Q: The target is a DUF1330 domain-containing protein from Pleosporales, and the binder is a nanobody.

Target sequence: MPCLPIDYDALAAVSSTHDPSKPIYMLNLWKYRPSAVYASEHAALAGQPCTGREAMDRYITALRPLLPQGVGRIFRSVPIASVIAPKGEEWDLVAINRYPTLEGFREMLESREYRERALPHREAGLEECRLVMLDKME

Starting nanobody: EVQLVESGGGLVQPGGSLTLSCAASGFTVSKYLNAWYRQAPGKKRELVAGIMTSGNTSYMDSVKGRFTISRDNAKNSVYLQMNSLRAEDTAVYYCAALKPVYESKDYWGQGTLVTVSS

Folding the sequences together gives this model.
């Protein structure tokens, strides 16, 4: 399944019900493209031809100054098997990052800097992805 | 001990050139994503140039064609050659070494000031 655009309406809806004092956890599922594919309007960002994984490295370097303070890696893994999944569904990376606040995550993801400088690399590098907001059960 | 140490900053006239150096100790720099960031007074830190573990490079649009990032593995060092400098390039420049996937510890230098003024 292809990567879909960020659903900003879904993100706004969570803000109306989420306790602003609680952290959020963002589940990332990534499947790399074999070769990165940049849209023509992002040609200035494309640089030298690269793999999808290398485009995600560009994403990491562009994203780093945009991250809110206190973001942490909770879990990072390389999938080894799909035990129960739709046929053909495979992932190259599964990770969970903790954001201290929903507001900080939203400000980053909705910013012009993210959309113009980081997001194009993510779109170029990923064949499929999921970005799922989680609340930690106690 | 793990360190990144920048050098080569200074005062330069518009149109001038500088070479920034970033020497790594305590780890192998080529195993990391290496990048130069800059922060001008009152502005957010921004990515200037990056070099991947494969050696592939990338640049922000405003510096493309003027700046060159390179890495010398034998000297465990990363460089930023800055040509045709402009006043808007005035900033503190930071060298960083990032893991390819988010890590709790990225390595950063202390920064080196570049001032471009007539």
């Amino acid at each position: 399944m292809p990567c879909l655009p960020i659903d900003y309406d879904a993100l706004a809806a969570v803000s109306s019900t989420h306790d602003p004092s609680k952290p959020i956890y963002m589940l990332n599922l990534w499947k790399y493209r074999p070769s990165a594919v940049y849209a023509s309007e992002h040609a200035a960002l494309a640089g030298q031809p690269c793999t999808g994984r290398e485009a995600m490295d560009r994403y990491i370097t562009a994203l780093r100054p945009l991250l809110p303070q206190g973001v942490g890696r909770i879990f990072r893994s390389v999938p080894i098997a799909s035990v129960i999944a739709p046929k053909g569904e495979e992932w190259d990376l599964v990770a969970i990052n903790r954001y201290p606040t929903l507001e900080g995550f939203r400000e980053m993801l909705e910013s012009r800097e993210y959309r113009e400088r980081a997001l194009p690399h993510r779109e170029a590098g990923l064949e499929e992805c999921r970005l799922v907001m989680l609340d930690k059960m106690e | 001990e793990v360190q990144l140490v920048e050098s080569g900053g200074g005062l330069v006239q518009p149109g001038g050139s500088l070479t920034l150096s970033c020497a790594a100790s305590g780890f192998t720099v080529s195993k990391y994503l290496n990048a130069w960031y800059r922060q001008a007074p009152g502005k957010k830190r921004e990515l200037v140039a990056g070099i991947m573990t494969s050696g592939n490079t990338s640049y922000m649009d405003s510096v493309k064609g003027r700046f060159t990032i390179s890495r010398d593995n034998a000297k465990n060092s990363v460089y930023l050659q800055m040509n045709s400098l402009r006043a808007e390039d005035t900033a503190v420049y930071y060298c960083a070494a990032l893991k390819p996937v988010y890590e709790s510890k990225d390595y950063w230098g202390q920064g080196t000031l570049v001032t471009v003024s007539s």

How does this design sit on the target?

A: The structures and binding effects here are all computed, so experiments might show something different. Numbering runs sequentially along each chain, without an antibody scheme.

The nanobody covers a helical stretch of the target from Glu54 to Pro65. Binder Leu33 in CDR1, Met52 in CDR2 and Leu98 in CDR3 rest against it, along with framework residues Tyr37, Leu47 and Trp108. Binder Asp106 forms a salt bridge with target Arg64, while Val101 and Tyr102 of CDR3 reach the target's strands around Arg76.

Q: Binder Leu33 lies against target Asp57, Ile60 and Thr61, while binder Ser58 and Lys99 graze target Arg58 and Ile60, respectively. How's binding affected by Leu33→Tyr, Ser58→Tyr and Lys99→Leu together?

A: Negatively, and by a wide margin in the prediction. No reliable pose emerges. Tyrosine at 33 may crowd the helix, but the three effects can't be separated.

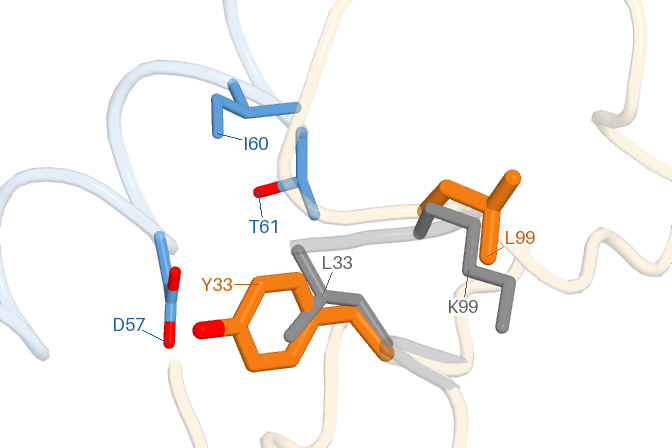
Leu33→Tyr and Lys99→Leu are overlaid on the earlier pose, with old side chains gray, new ones orange, and target Asp57, Ile60 and Thr61 blue. Only one of the repeated predictions is pictured each time, with dashes for its possible hydrogen bonds; only those that persist from model to model count as bonds in the text.

Q: Binder Met52 meets target Glu54 and Asp57, Val101 meets target Arg76 and Leu93, and Glu103 brushes target Arg73 and Arg76. Rate the combination of Met52→Lys, Val101→Gln and Glu103→Tyr as positive, negative or null for affinity.

A: Strongly negative, most likely. The variant has no trustworthy modelled placement, so contacts can't show which substitution is responsible. The starting design remains the current lead.

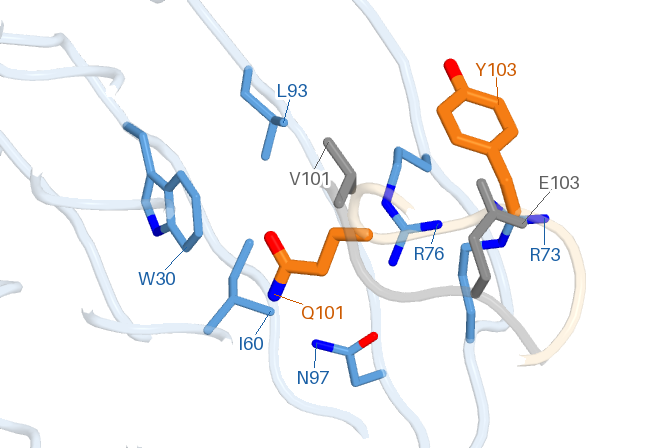
Val101→Gln and Glu103→Tyr are overlaid on the earlier pose near target Arg73, Arg76 and Leu93.

Q: Binder Ser104, in CDR3, has no lasting contact with the target. What would you expect Ser104→Asp to do to binding strength, if anything?

A: Probably strengthen it. Asp104 only just reaches target Arg73, so the predicted gain may come from general attraction between its negative charge and the target's nearby arginines. This variant becomes the current lead.

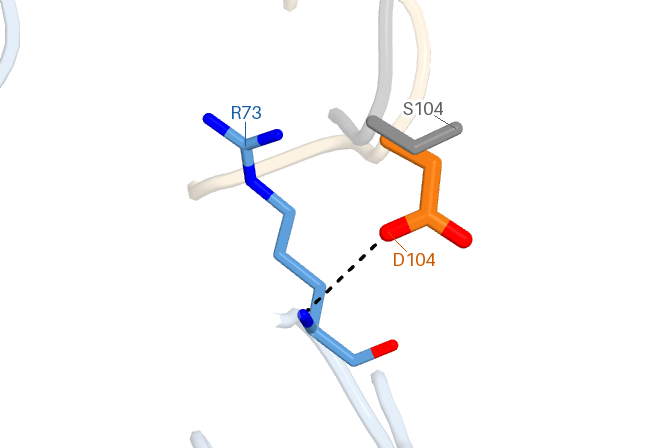
Ser104→Asp is shown with target Arg73.

Q: Binder Leu98 rests on target Thr61 and Arg64. True or false: Leu98→Lys would cost some binding.

A: True, a large loss is predicted, with no convincing pose. Lysine probably spoils a nonpolar contact while bringing a positive charge close to target Arg64.

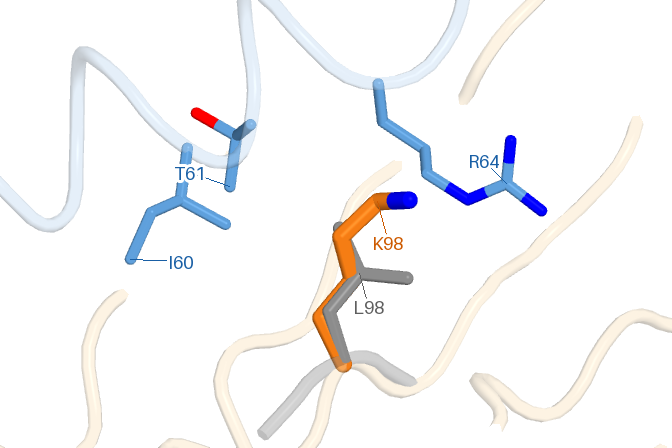
Leu98→Lys is overlaid on the earlier pose beside target Ile60, Thr61 and Arg64.

Q: In the current lead, binder Val101 sits against target Trp30, Ile60 and Leu93. Is binding lower or higher after Val101→Gln alone?

A: Higher, by the prediction, and the substitution is kept. Gln101 hydrogen-bonds to target Tyr32, and there is a backbone hydrogen bond with target Arg76. A longer side chain with a polar end may suit this spot better than valine. The second round's loss therefore probably involved Met52→Lys or Glu103→Tyr.

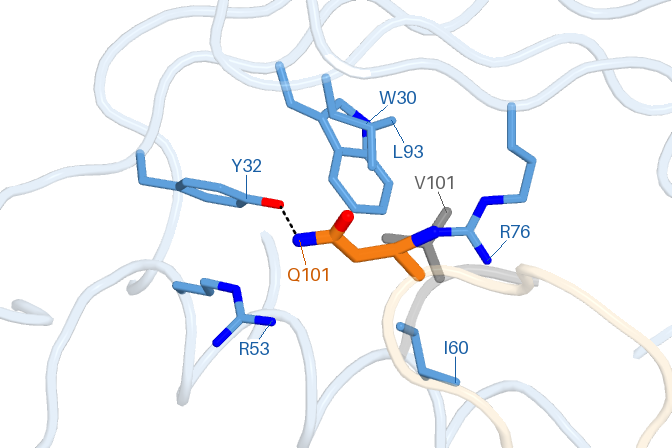
Val101→Gln is shown among target Trp30, Tyr32, Ile60, Arg76 and Leu93.

Q: Binder Asp106, in CDR3, now has salt bridges to target Arg64 and Arg73. How's binding affected by Asp106→Tyr?

A: Very negatively, as computed, and the binder's placement becomes uncertain. A bulky neutral ring cannot replace the charge pairing with those arginines, which is the likely cause.

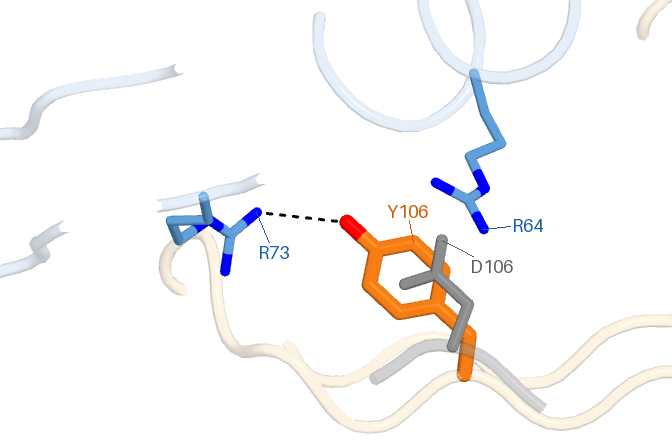
Asp106→Tyr is shown with target Arg64 and Arg73.

Q: Binder Leu98 contacts target Ile60, Thr61 and Arg64, Tyr102 leans on target Arg76, and Asp104 skims target Arg73. Rate Leu98→Phe, Tyr102→Leu and Asp104→Glu together: positive, negative or null?

A: Negative, most likely, with a large predicted drop. Phe98 still meets target Thr61 and Arg64 but not Ile60. Leu102 and Glu104 make backbone hydrogen bonds with target Arg76 and Arg73, respectively. Elsewhere, binder Pro100 loses its backbone hydrogen bond with target Arg76, and binder Trp108 comes off target Arg64. CDR3 may be seated less well, though no single substitution can be blamed.

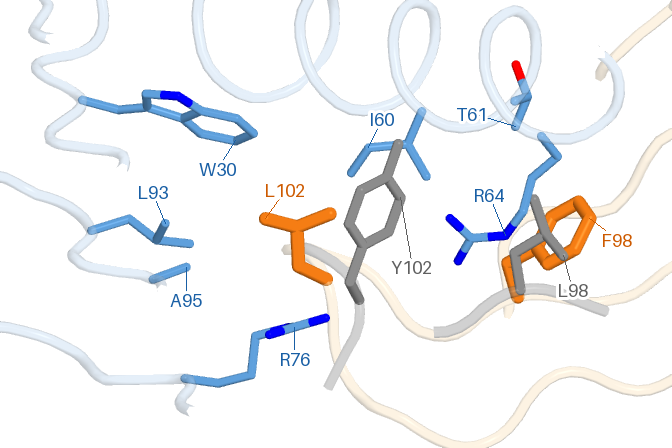
Tyr102→Leu and Leu98→Phe are shown with target Ile60, Thr61, Arg64 and Arg76.

Q: Back at binder Leu98, against target Ile60, Thr61 and Arg64, what would you expect from Leu98→Gln?

A: Probably much weaker binding, and the model gives no dependable pose. Glutamine is uncharged, so repulsion can't be the whole story at this position. The site appears to prefer leucine's branched, nonpolar shape.

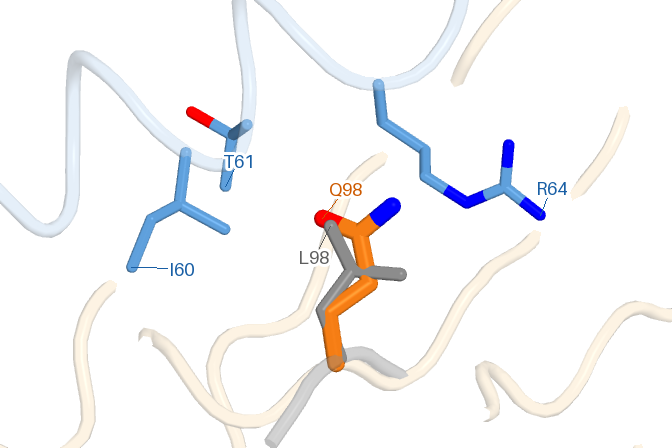
Leu98→Gln is overlaid on the earlier pose near target Ile60, Thr61 and Arg64.

Q: Binder Met52 lies along target Glu54, Asp57 and Arg58. True or false: Met52→Phe would cost some binding.

A: True, and the predicted cost is heavy. No clear bound arrangement appears. A rigid ring may not fit where flexible methionine can follow the helix surface.

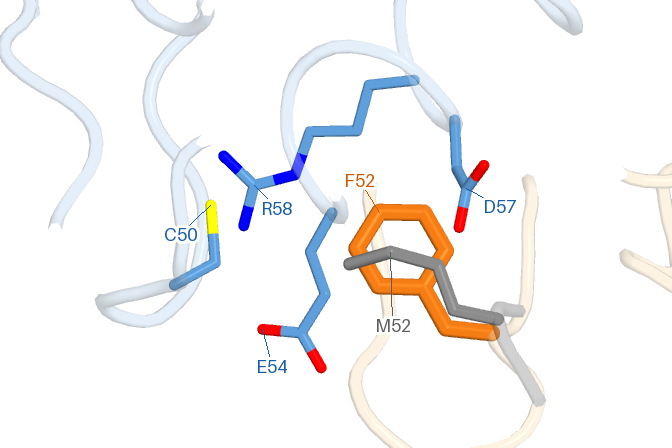
Met52→Phe is overlaid on the earlier pose beside target Glu54, Asp57 and Arg58.

Q: Binder Leu33 still touches target Asp57, Ile60 and Thr61. Is binding lower or higher after Leu33→Lys?

A: Far lower in the prediction, with no credible pose. Although target Asp57 offers an opposite charge, burying lysine beside target Ile60 probably costs more than that pairing could return.

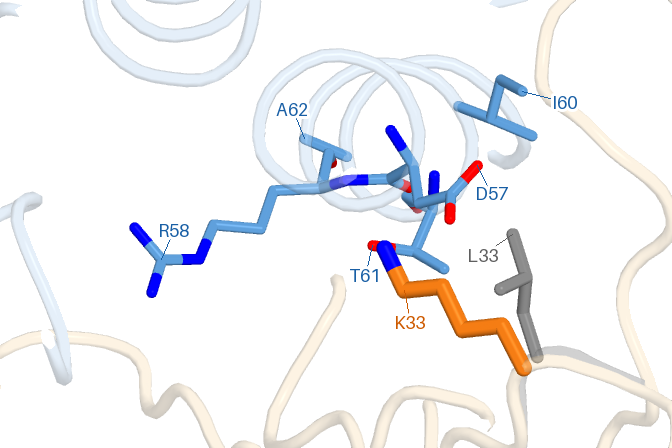
Leu33→Lys is overlaid on the earlier pose beside target Asp57, Ile60 and Thr61.

Q: Binder Lys105, in CDR3, makes no consistent target contact. How's binding affected by Lys105→Asp?

A: Positively, according to the prediction, making this the current lead. Asp105 lightly touches target Arg73. Binder Gln101 gains a backbone hydrogen bond with target Asp57, while binder Pro100 loses its own with target Arg76. As at 104, a more negative loop plausibly complements the target's arginines.

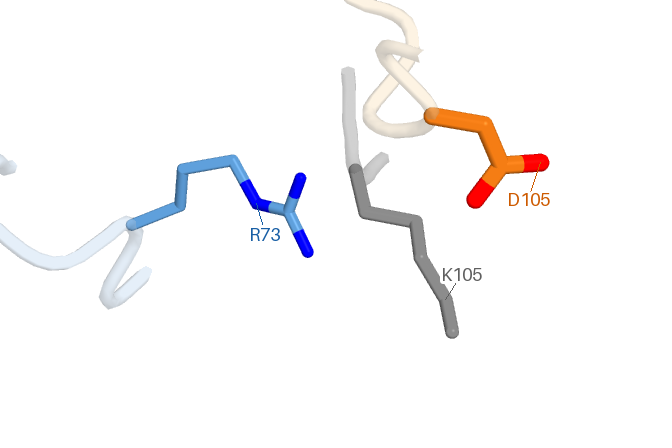
Lys105→Asp is shown with target Arg73.

Q: Binder Leu33 contacts target Asp57, Ile60 and Thr61. Binder Gln101 hydrogen-bonds with target Tyr32 and Asp57 and rests on target Arg53, while Glu103 grazes target Arg76. How would you rate Leu33→Glu, Gln101→Tyr and Glu103→Pro together for affinity?

A: Sharply negative, most likely, with no reliable modelled complex. Glu33 might repel target Asp57, and proline might distort CDR3, but this round isolates neither.

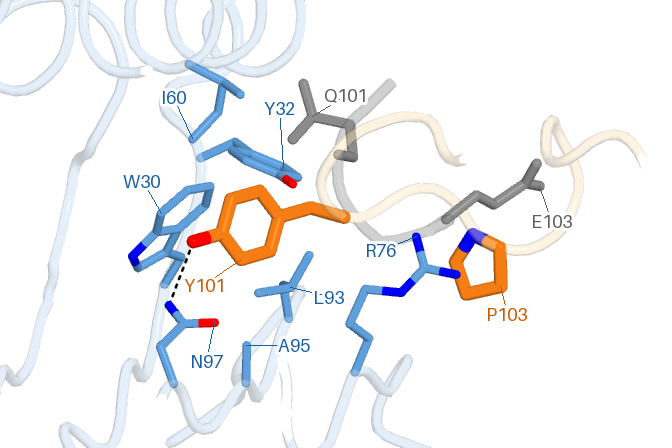
Gln101→Tyr and Glu103→Pro are shown with target Trp30, Tyr32, Arg76 and Leu93.

Q: What would you expect from Gln101→Tyr alone, given that glutamine's contacts with target Tyr32, Arg53 and Asp57?

A: Probably nothing; predicted binding is about the same, so Gln101 stays. Tyr101 settles against target Val78 and Leu93 instead. Binder Met52 regains contact with target Asp57, and binder Arg45 loses contact with target Pro65. The new packing may offset the lost hydrogen bonds, which points to position 33 or 103 for the previous round's loss.

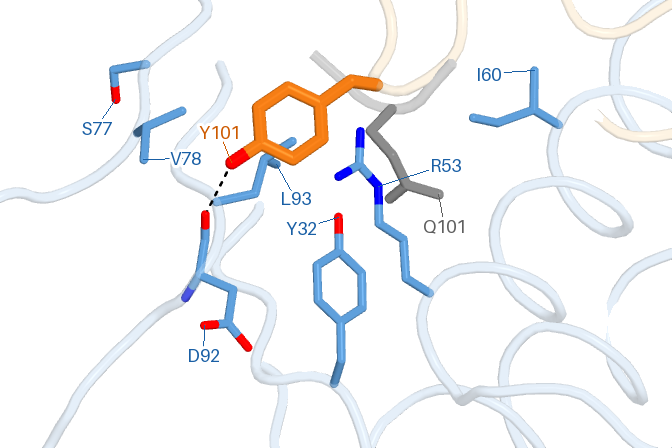
Gln101→Tyr is shown among target Tyr32, Arg53, Val78 and Leu93.

Q: Binder Ser54, in CDR2, hydrogen-bonds to target Glu54. True or false: Ser54→Lys would cost some binding.

A: False; binding is predicted to hold about level, and the current lead is unchanged. Lys54 only brushes target Glu54. Binder Met52 picks up contact with target Asp57, while binder Gln101 loses its backbone bond to that residue. Charge attraction may make up for the serine's hydrogen bond.

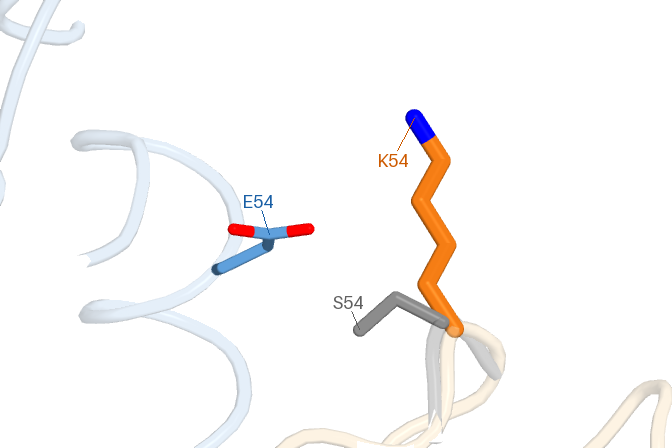
Ser54→Lys is shown with target Glu54.

Q: Binder Tyr102 lies against target Arg76 and shares a backbone hydrogen bond with it. Is binding lower or higher after Tyr102→Arg?

A: Lower, as modelled. Arg102 still touches target Arg76, but the hydrogen bond goes, as does one from binder Asn56 to the backbone of target Pro49. Placing two positive side chains together is a likely penalty.

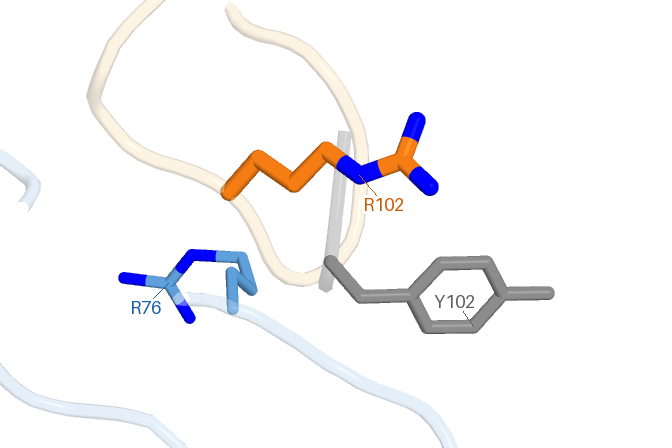
Tyr102→Arg is shown beside target Arg76, with the old binder overlaid on the new pose.

Q: Binder Met52 rests on target Glu54 and Arg58, binder Ser58 has no stable contact, and Pro100 in CDR3 skims target Asp57. How's binding affected by Met52→Leu, Ser58→Met and Pro100→Ser?

A: Positively, in the prediction, and all three are carried forward. Leu52 contacts target Glu54, Asp57 and Arg58, Met58 spans target Arg58, Thr61 and His121, and Ser100 hydrogen-bonds to target Asp57. Binder Gln101 gains target Trp30 but gives up Arg53 and the backbone bond with Asp57, and binder Leu33 leaves target Thr61. Broader packing and the new hydrogen bond may explain the gain, but the credit belongs to the set.

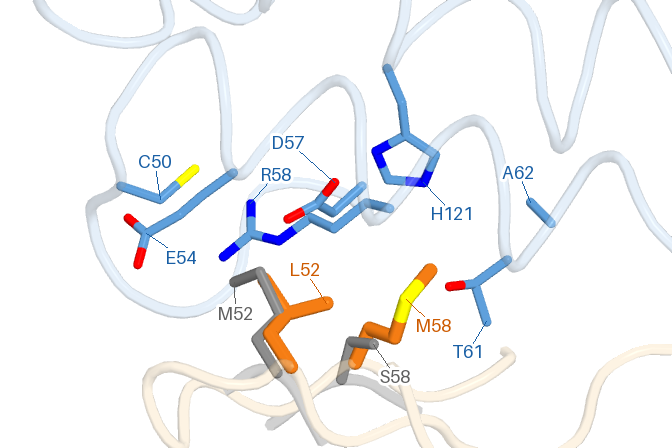
Met52→Leu and Ser58→Met are shown with target Glu54, Asp57, Arg58, Thr61 and His121.

Q: Which design is best overall?

A: The one carrying Met52→Leu, Ser58→Met, Pro100→Ser, Val101→Gln, Ser104→Asp and Lys105→Asp. It is predicted to bind far better than the start, with a confidently modelled interface.

Its sequence: EVQLVESGGGLVQPGGSLTLSCAASGFTVSKYLNAWYRQAPGKKRELVAGILTSGNTMYMDSVKGRFTISRDNAKNSVYLQMNSLRAEDTAVYYCAALKSQYEDDDYWGQGTLVTVSS

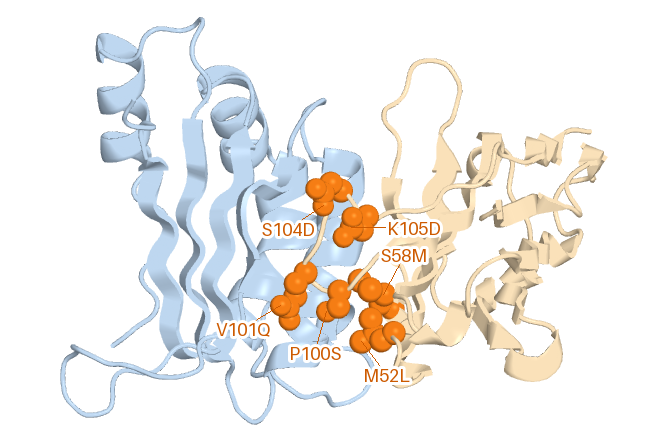
The whole final complex is shown with the target pale blue, the binder pale orange, and side chains that differ from the start as orange spheres.

Q: What does this target want from a binder?

A: Along the target's helix, the predictions favor nonpolar, non-aromatic side chains: leucine at binder positions 33 and 98, and leucine or methionine at 52. Binder Met58 and Ser100 extend that interface, though their benefit is seen only together with Leu52. Framework Tyr37, Leu47 and Trp108 cover the helix too, but their importance is untested.

Near target Arg64, Arg73 and Arg76, the predictions favor an acidic CDR3, with Asp106 as the salt-bridge partner and aspartates at 104 and 105 beside it. Binder position 101 accepts glutamine or tyrosine, and 54 accepts serine or lysine.

They argue against lysine at binder position 33, lysine or glutamine at 98, phenylalanine at 52, arginine at 102, and trading the charge at 106 for tyrosine.